Side-chain requirements of a minibinder against a Prevotella N-acetylglutamate synthase

The target is a GNAT-family N-acetylglutamate synthase from an unclassified Prevotella, and the sequence used may be a single domain of it. The site is a helical surface near its C-terminus, bordered by loops and a strand. All structures and binding effects described here come from computation rather than measurement, and may be mistaken.

Target sequence: MITFRKVREDDLELNSKIEELNIKVFPSAETTANLHFLAGLYNGASVDFVAVEDNSVFVGYTYVINFFQGSFIYYLAIEPDFQDKGYGTALLKYLREIQGNRPIALTIFTPHPDNDDYEECLRRKWFYVRNGYVDQKIPYPDEDYHRYDIHMNGYGIGYIELMAMLNKVNMFINSLICNGRYNL

Starting binder sequence: NKLKKFYLEQLKMYVKILEKWLKAIDYSGLSEEEKKEAKKEMKEMIEDEKEYVKDYEEELEEEEEKEK

Structure prediction before any mutation:
């Protein structure tokens, strides 16, 4: 039975499983301590930090930042042993249910044929595309504008409001800096 | 006052990132008509945010003068 439950900060075992998964699937990720700190801030956003389990076995998780206009998937990951078994799709269906008609956006690594992660990036892109996430055709403005594509499921906002929401994601994440987590 | 100065730097960074979105629109796969409209709206947003930053900076300077 697939179940979804809140990732509580005091659930040390669950948070440890998430940290271990992050090492496997992300080149760099925030610690769960930082993610819980961000989720506790009052800055015009809320967070859905949710674990996916099958018969109480940890399968994966998502970290979703919610704004008035829509939501942003900051992290979504499925354990390698559980990939390609429908768990990712079930998680995206769950997110659609809790978001109602609101748009859900994310950034995805751009698949580049010359990179050694090409097939992984392409598989990840295809996963979202087949679940109704549409390429917005605008690169995310990192250092070189080539690393991330923006995808969105749903309607109701145009490109400018989408960009404004993504800037709010940046402000949310930068709250670690503003609130002195790294200032001594 | 130290936190207010740090927040001001965050606001300035926010504007700087908005200016990067203008460049992202240029690199986009949008039609030329879509690019023109998106850039116009983004420039208006940037102007509004710069005015907010300016007002915040002036308010902080006034507080510092009163503390002297």
């Amino acid at each position: 039975m697939i179940t979804f439950r809140k990732v509580r900060e005091d659930d040390l075992e669950l948070n440890s499983k998430i940290e271990e998964l992050n090492i496997k699937v992300f080149p760099s990720a925030e610690t769960t301590a930082n993610l819980h700190f961000l989720a506790g801030l009052y800055n015009g956003a809320s967070v859905d930090f949710v674990a996916v389990e099958d018969n109480s076995v940890f399968v994966g998780y998502t970290y979703v930042i919610n704004f008035f206009q829509g939501s942003f998937i900051y992290y979504l990951a499925i354990e390698p042993d559980f990939q390609d078994k429908g768990y990712g799709t079930a998680l995206l269906k769950y997110l659609r249910e809790i978001q109602g008609n609101r748009p859900i956006a994310l950034t995805i690594f751009t698949p580049h044929p010359d990179n050694d992660d090409y097939e992984e990036c392409l598989r990840r892109k295809w996963f979202y595309v087949r679940n109704g996430y549409v390429d917005q055709k605008i690169p995310y403005p990192d250092e070189d504008y080539h690393r991330y594509d923006i995808h969105m499921n749903g309607y109701g906002i145009g490109y400018i409001e989408l960009m404004a929401m993504l800037n709010k994601v940046n402000m949310f994440i930068n709250s670690l800096i503003c609130n002195g987590r790294y200032n001594l | 006052n130290k936190l207010k100065k740090f927040y001001l730097e965050q606001l300035k960074m926010y504007v700087k990132i908005l200016e990067k979105w203008l460049k992202a629109i240029d690199y986009s796969g949008l039609s030329e008509e879509e690019k023109k409209e998106a850039k116009k709206e983004m420039k208006e947003m940037i102007e509004d945010e710069k005015e907010y930053v300016k007002d915040y900076e002036e308010e902080l300077e006034e507080e510092e003068e009163k503390e002297k």

The 68-residue binder lays its first helix along the site, with further contacts from the following loop and second helix. Each round modifies the best design so far, called the baseline, and is compared with it.

The first round makes the binder substitution Ala24Ile, and predicted binding is reduced. Ala24 rests against the target's Tyr145, whereas the isoleucine variant cannot be placed on the target with confidence. A bulkier side chain may fit poorly beside this loop, though there is no reliable structure to show how. Alanine stays.

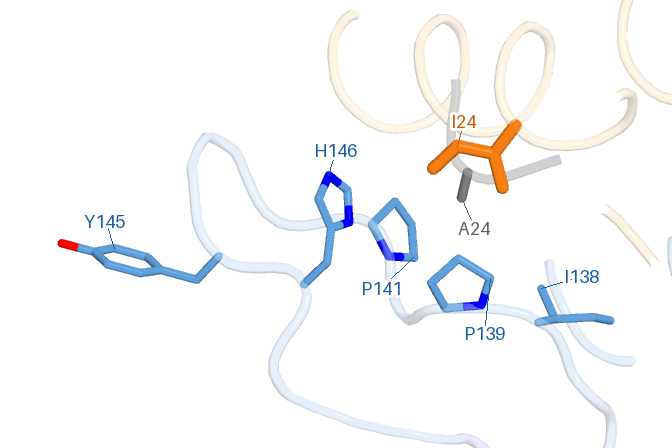
Ala24Ile near Pro141 and Tyr145, with the old side chain in gray, the new one in orange and target residues in blue. These views use one predicted model apiece and draw its polar contacts as dashes; a bond that most other predictions lack is treated as absent in the text.

With Ile17Phe in round two, the modelled interaction gets much stronger. Both side chains lie against the target's Asn167 and Asn170, so the gain involves no new partner. Phenylalanine reaches further and lacks isoleucine's branch next to the backbone, which may let it cover these amides more closely. This design becomes the baseline.

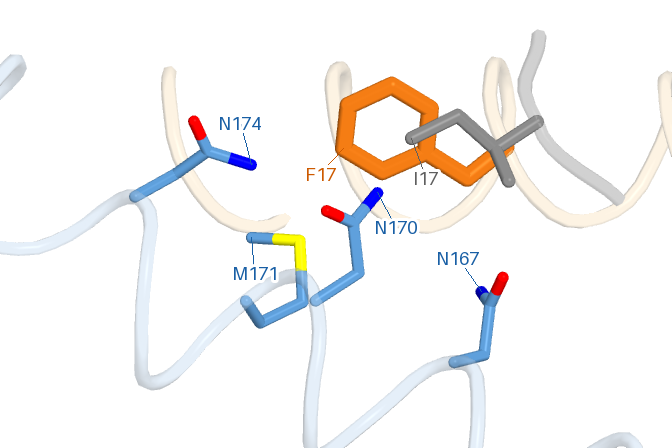
Ile17Phe with target residues Asn167, Asn170, Met171 and Asn174.

Round three introduces Tyr7Trp, which scores above the baseline in the prediction. The tyrosine has no consistent partner, but the larger indole reaches the target's Tyr42 and Met171, both suited to nonpolar packing. Nearby, binder Lys5 gains contact with target Tyr182, and binder Glu9 with Cys178 and Arg181, suggesting that this end of the helix sits more snugly. Trp7 is carried forward.

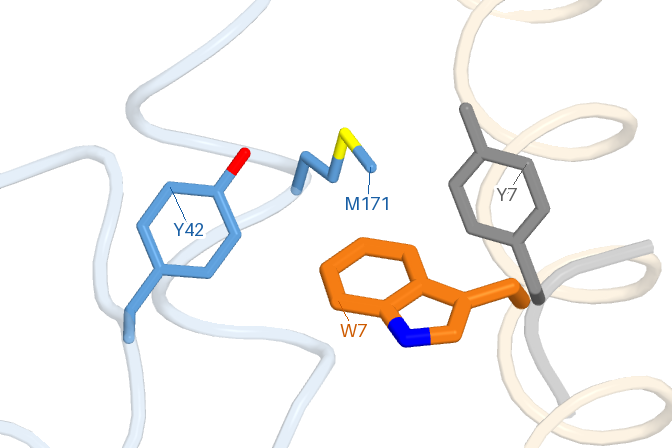
Tyr7Trp with target residues Tyr42 and Met171.

Phe17Met, in round four, leaves predicted binding essentially unchanged. In this baseline the phenylalanine lies mainly on the target's Asn170, while methionine meets Pro141 and Asn167. An aromatic ring therefore seems dispensable, and a long hydrophobic side chain may be what matters. Phe17 is retained.

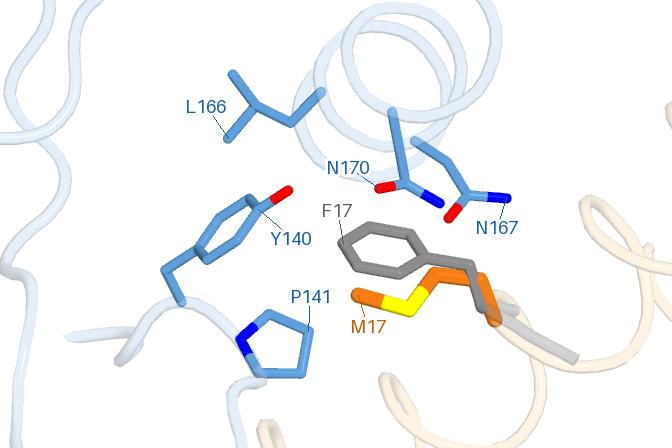
Phe17Met among target residues Tyr140, Pro141, Leu166, Asn167 and Asn170.

In round five, Lys20Val makes the modelled interaction much weaker. Lys20 lies against the target's Pro141 and has a backbone hydrogen bond with Tyr145. Valine touches both residues but loses that bond, and the bond between binder Trp21 and target Asn167 also disappears, as do the Trp7 contact with Tyr42 and the Gln10 contact with Cys178. A short, branched residue plausibly shifts the whole helix, and lysine is kept.

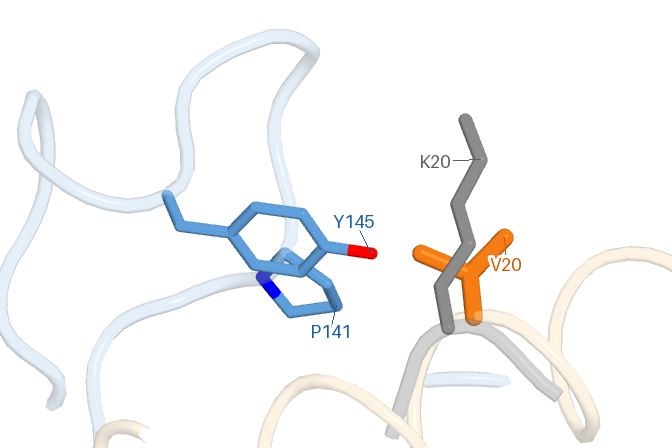
Lys20Val with target residues Pro141 and Tyr145.

Round six places Glu34Tyr in the second helix, and the variant scores far below the baseline in predicted binding. The glutamate only grazes the target's Tyr159, whereas tyrosine lies against it and hydrogen bonds to its backbone. Binder Ile25 and Tyr27 also gain contacts, while Glu9 loses target Arg181. These changes do not account for so large a decline. Glu34 remains.

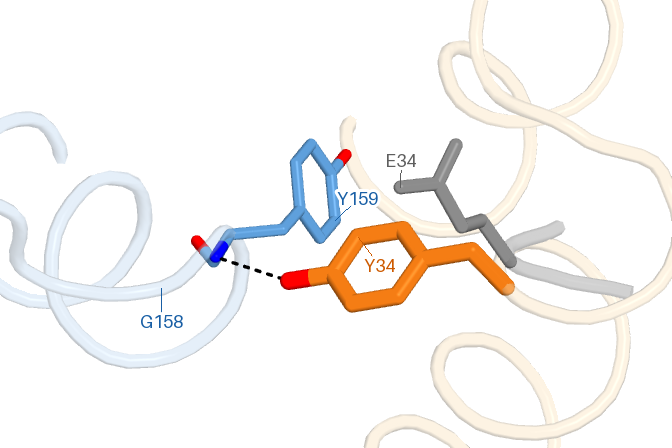
Glu34Tyr with target residues Gly158 and Tyr159.

Leu18Ile follows in round seven, and predicted binding is sharply reduced. Leu18 sits against the target's Asn167 and shares a backbone hydrogen bond with it, but isoleucine scarcely reaches that residue. Binder Tyr14 loses its own backbone bond to Asn167, and Trp21 and Leu30 lose target Tyr140 and Ile138, respectively. Since the two side chains are isomers, the likely cause is shape, with branching near the backbone disturbing the close approach of the helices. The baseline keeps leucine.

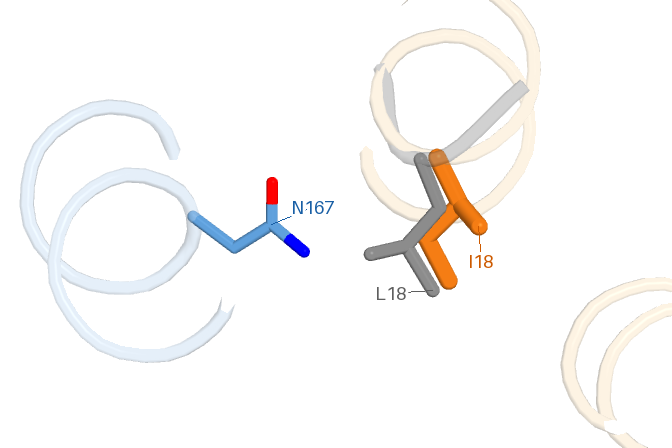
Leu18Ile beside target residue Asn167.

Round eight combines Phe17His with Trp21Leu, and the modelled interaction gets far weaker. No reliable bound arrangement emerges. In the baseline, Phe17 covers the target's Asn170, while Trp21 fills a pocket formed by Ile138, Tyr140, Pro141, Ile150, Met163 and Leu166 and hydrogen bonds to Asn167. Leucine is smaller and lacks the indole's hydrogen-bond donor, and histidine is more polar than phenylalanine. Either could contribute, and both are discarded.

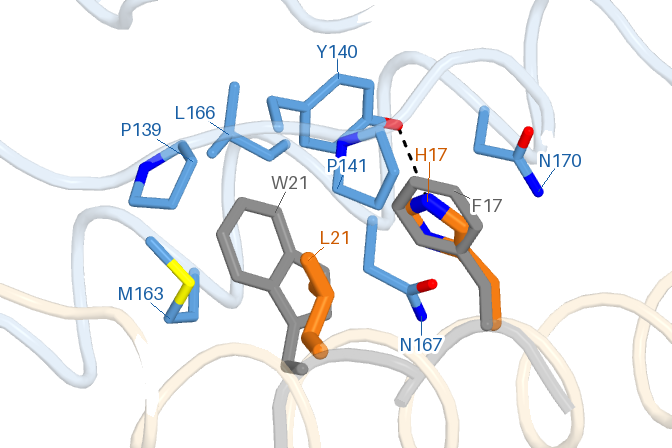
Phe17His and Trp21Leu with target residues including Tyr140, Pro141, Met163, Asn167 and Asn170.

After Gln10Tyr in round nine, predicted binding is about the same. Gln10 hydrogen bonds to the target's Ser175 and the backbone of Met171, and touches Met171 and Cys178. Tyrosine keeps only the packing on Met171. Binder Met13 and Phe17 gain contacts while Lys5, Trp7 and Glu9 lose some, so the changes may offset one another. The baseline stands.

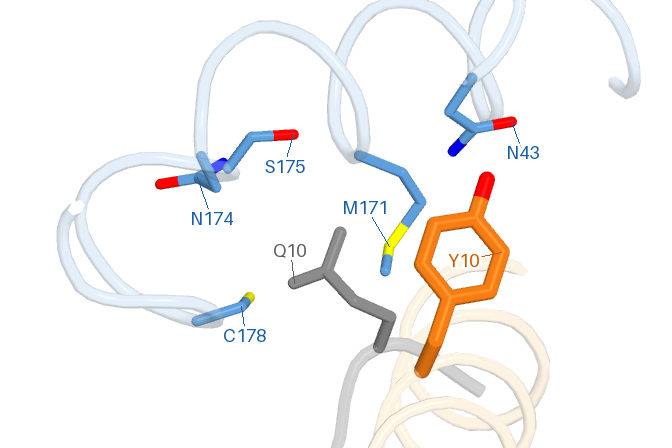
Gln10Tyr near target residues Met171, Ser175 and Cys178.

Round ten pairs Gln10Val with Tyr14Gly, and predicted binding is improved. Valine gives up the glutamine's hydrogen bonds but nestles against the target's Met171, Ser175 and Cys178. Glycine surrenders the tyrosine's packing on Asn167, Lys168 and Met171 while preserving the backbone bond to Asn167. Smaller side chains may let the helices settle together, although neither substitution can be credited separately. Both enter the baseline.

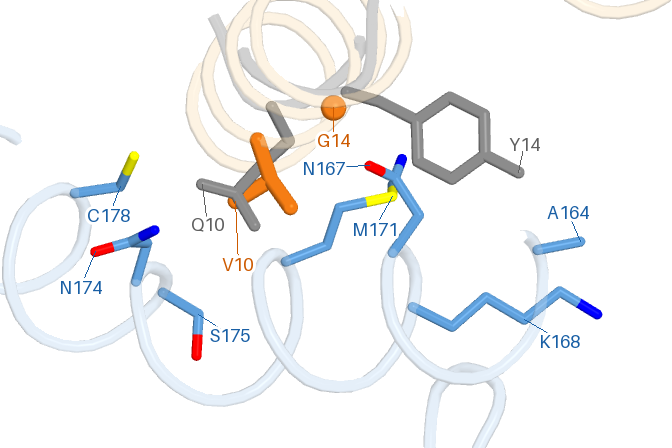
Gln10Val and Tyr14Gly with target residues including Asn167, Lys168, Met171, Ser175 and Cys178.

Ala24Leu, in round eleven, greatly weakens the modelled interaction. Leucine meets the target's Pro141 in place of Tyr145. Although binder Val10, Met13 and Lys20 find new partners, Gly14 and Leu18 lose their backbone bonds to target Asn167, and Phe17 loses contact with it. Together with the isoleucine result, this suggests that bulk at position 24 displaces the helix. Alanine is again kept.

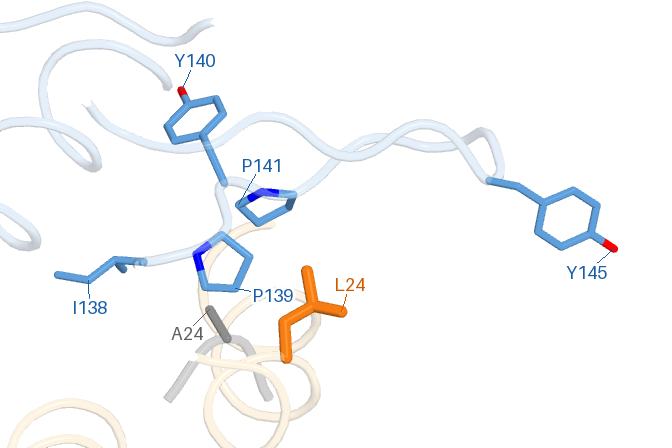
Ala24Leu with target residues including Pro141 and Tyr145.

Round twelve makes Lys5Arg, and the modelled interaction holds roughly steady. Both long, positively charged side chains lean on the target's Tyr182, and the guanidinium group appears to add nothing. Lys5 stays.

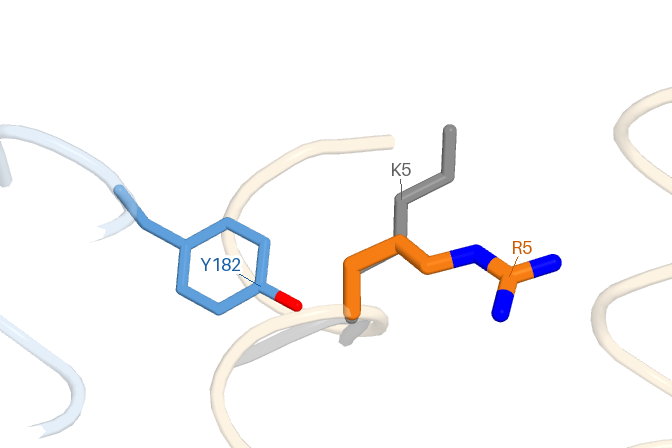
Lys5Arg beside target residue Tyr182.

In round thirteen, Met13Ser together with Ala24Leu scores far below the baseline in the prediction. Methionine spans the target's Asn174 and Cys178, whereas serine reaches only Asn174. Leu24 again trades Tyr145 for Pro141, which binder Lys20 no longer touches, and the backbone bonds from Gly14 and Leu18 to Asn167 vanish. Ala24Leu alone already causes a large predicted loss, so the serine's share is unknown. Neither is adopted.

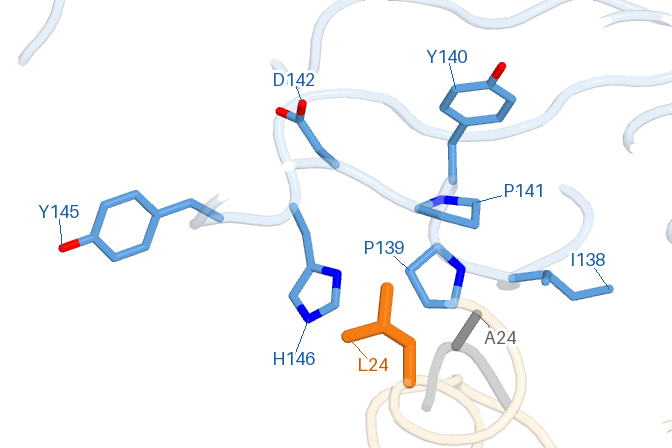
Ala24Leu with target residues including Pro141, Asp142 and Tyr145.

Round fourteen changes the binder's loop with Leu30Tyr, and predicted binding is effectively unchanged. Tyrosine preserves the leucine's contacts with the target's Ile138 and Tyr159 and adds Lys137. Binder Ala24, Tyr27 and Glu34 also gain contacts, but Trp21 loses its hydrogen bond to Asn167, perhaps cancelling any benefit. Leu30 is retained.

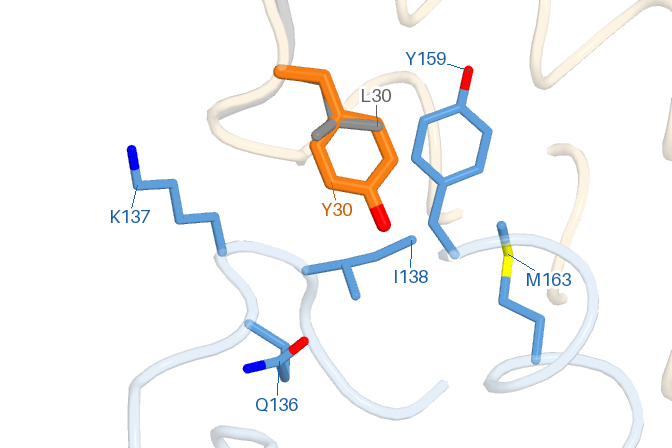
Leu30Tyr with target residues including Lys137, Ile138 and Tyr159.

When round fifteen combines Met13Ser with Trp21Ala, the modelled interaction gets weaker. Ser13 loses the target's Cys178, keeps Asn174 and gains a backbone hydrogen bond with Asn170. Ala21 forms a backbone bond with Tyr159, but touches only Pro141 and Met163 of the tryptophan's pocket and has no bond to Asn167. Binder Phe17 now reaches Leu166 and Lys20 forms a salt bridge with Glu143, while Leu18 loses its bond to Asn167. The vacated pocket is a plausible cause, but the two substitutions are not separated. Both are dropped.

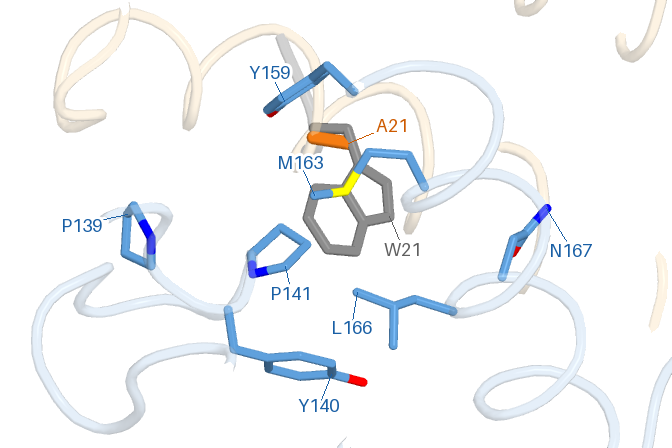
Trp21Ala with target residues including Tyr140, Pro141, Met163, Leu166 and Asn167.

The best design overall is that of round ten, carrying Tyr7Trp, Gln10Val, Tyr14Gly and Ile17Phe. Its predicted binding is greatly improved over the start, and its interface is modelled with confidence.

Final binder sequence: NKLKKFWLEVLKMGVKFLEKWLKAIDYSGLSEEEKKEAKKEMKEMIEDEKEYVKDYEEELEEEEEKEK

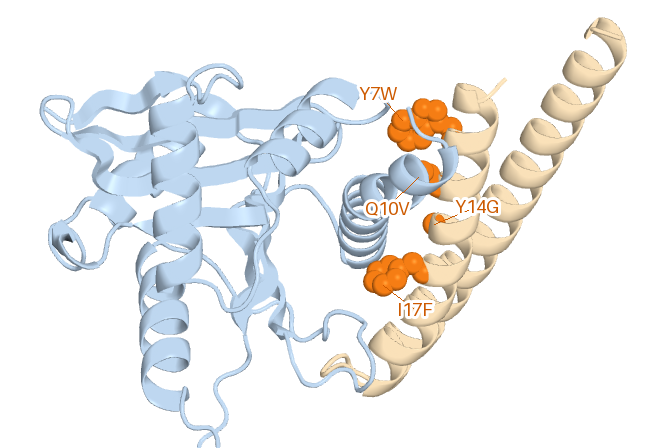
The final complex, with the target in pale blue, the binder in pale orange and side chains that differ from the start as orange spheres.

The predictions favor a binder helix held close to the target's Asn167, with backbone hydrogen bonds at Gly14 and Leu18. Beside these, Trp21 fills the hydrophobic pocket and bonds to the same asparagine, although it is never replaced on its own. Position 17 suits a long hydrophobic residue, phenylalanine or methionine, and the small Val10 and Gly14 are favored as a pair. Toward the binder's N-terminus, Phe6 lies among the target's Leu41, Cys178 and Tyr182, Glu9 forms a salt bridge with Arg181, and position 7 prefers tryptophan, which rests on Leu41 in the final model. Against the target's Pro141 and Tyr145 loop, the preference is for lysine at 20 and alanine at 24.

Positions 5 and 30 tolerate arginine and tyrosine, respectively, without predicted gain. The models disfavor the β-branched Ile18 and Val20, added bulk at 24, tyrosine at 34, and the tested pairs that remove Trp21. Extra contacts alone do not ensure stronger predicted binding, and several of the largest losses coincide with disrupted hydrogen bonding to Asn167.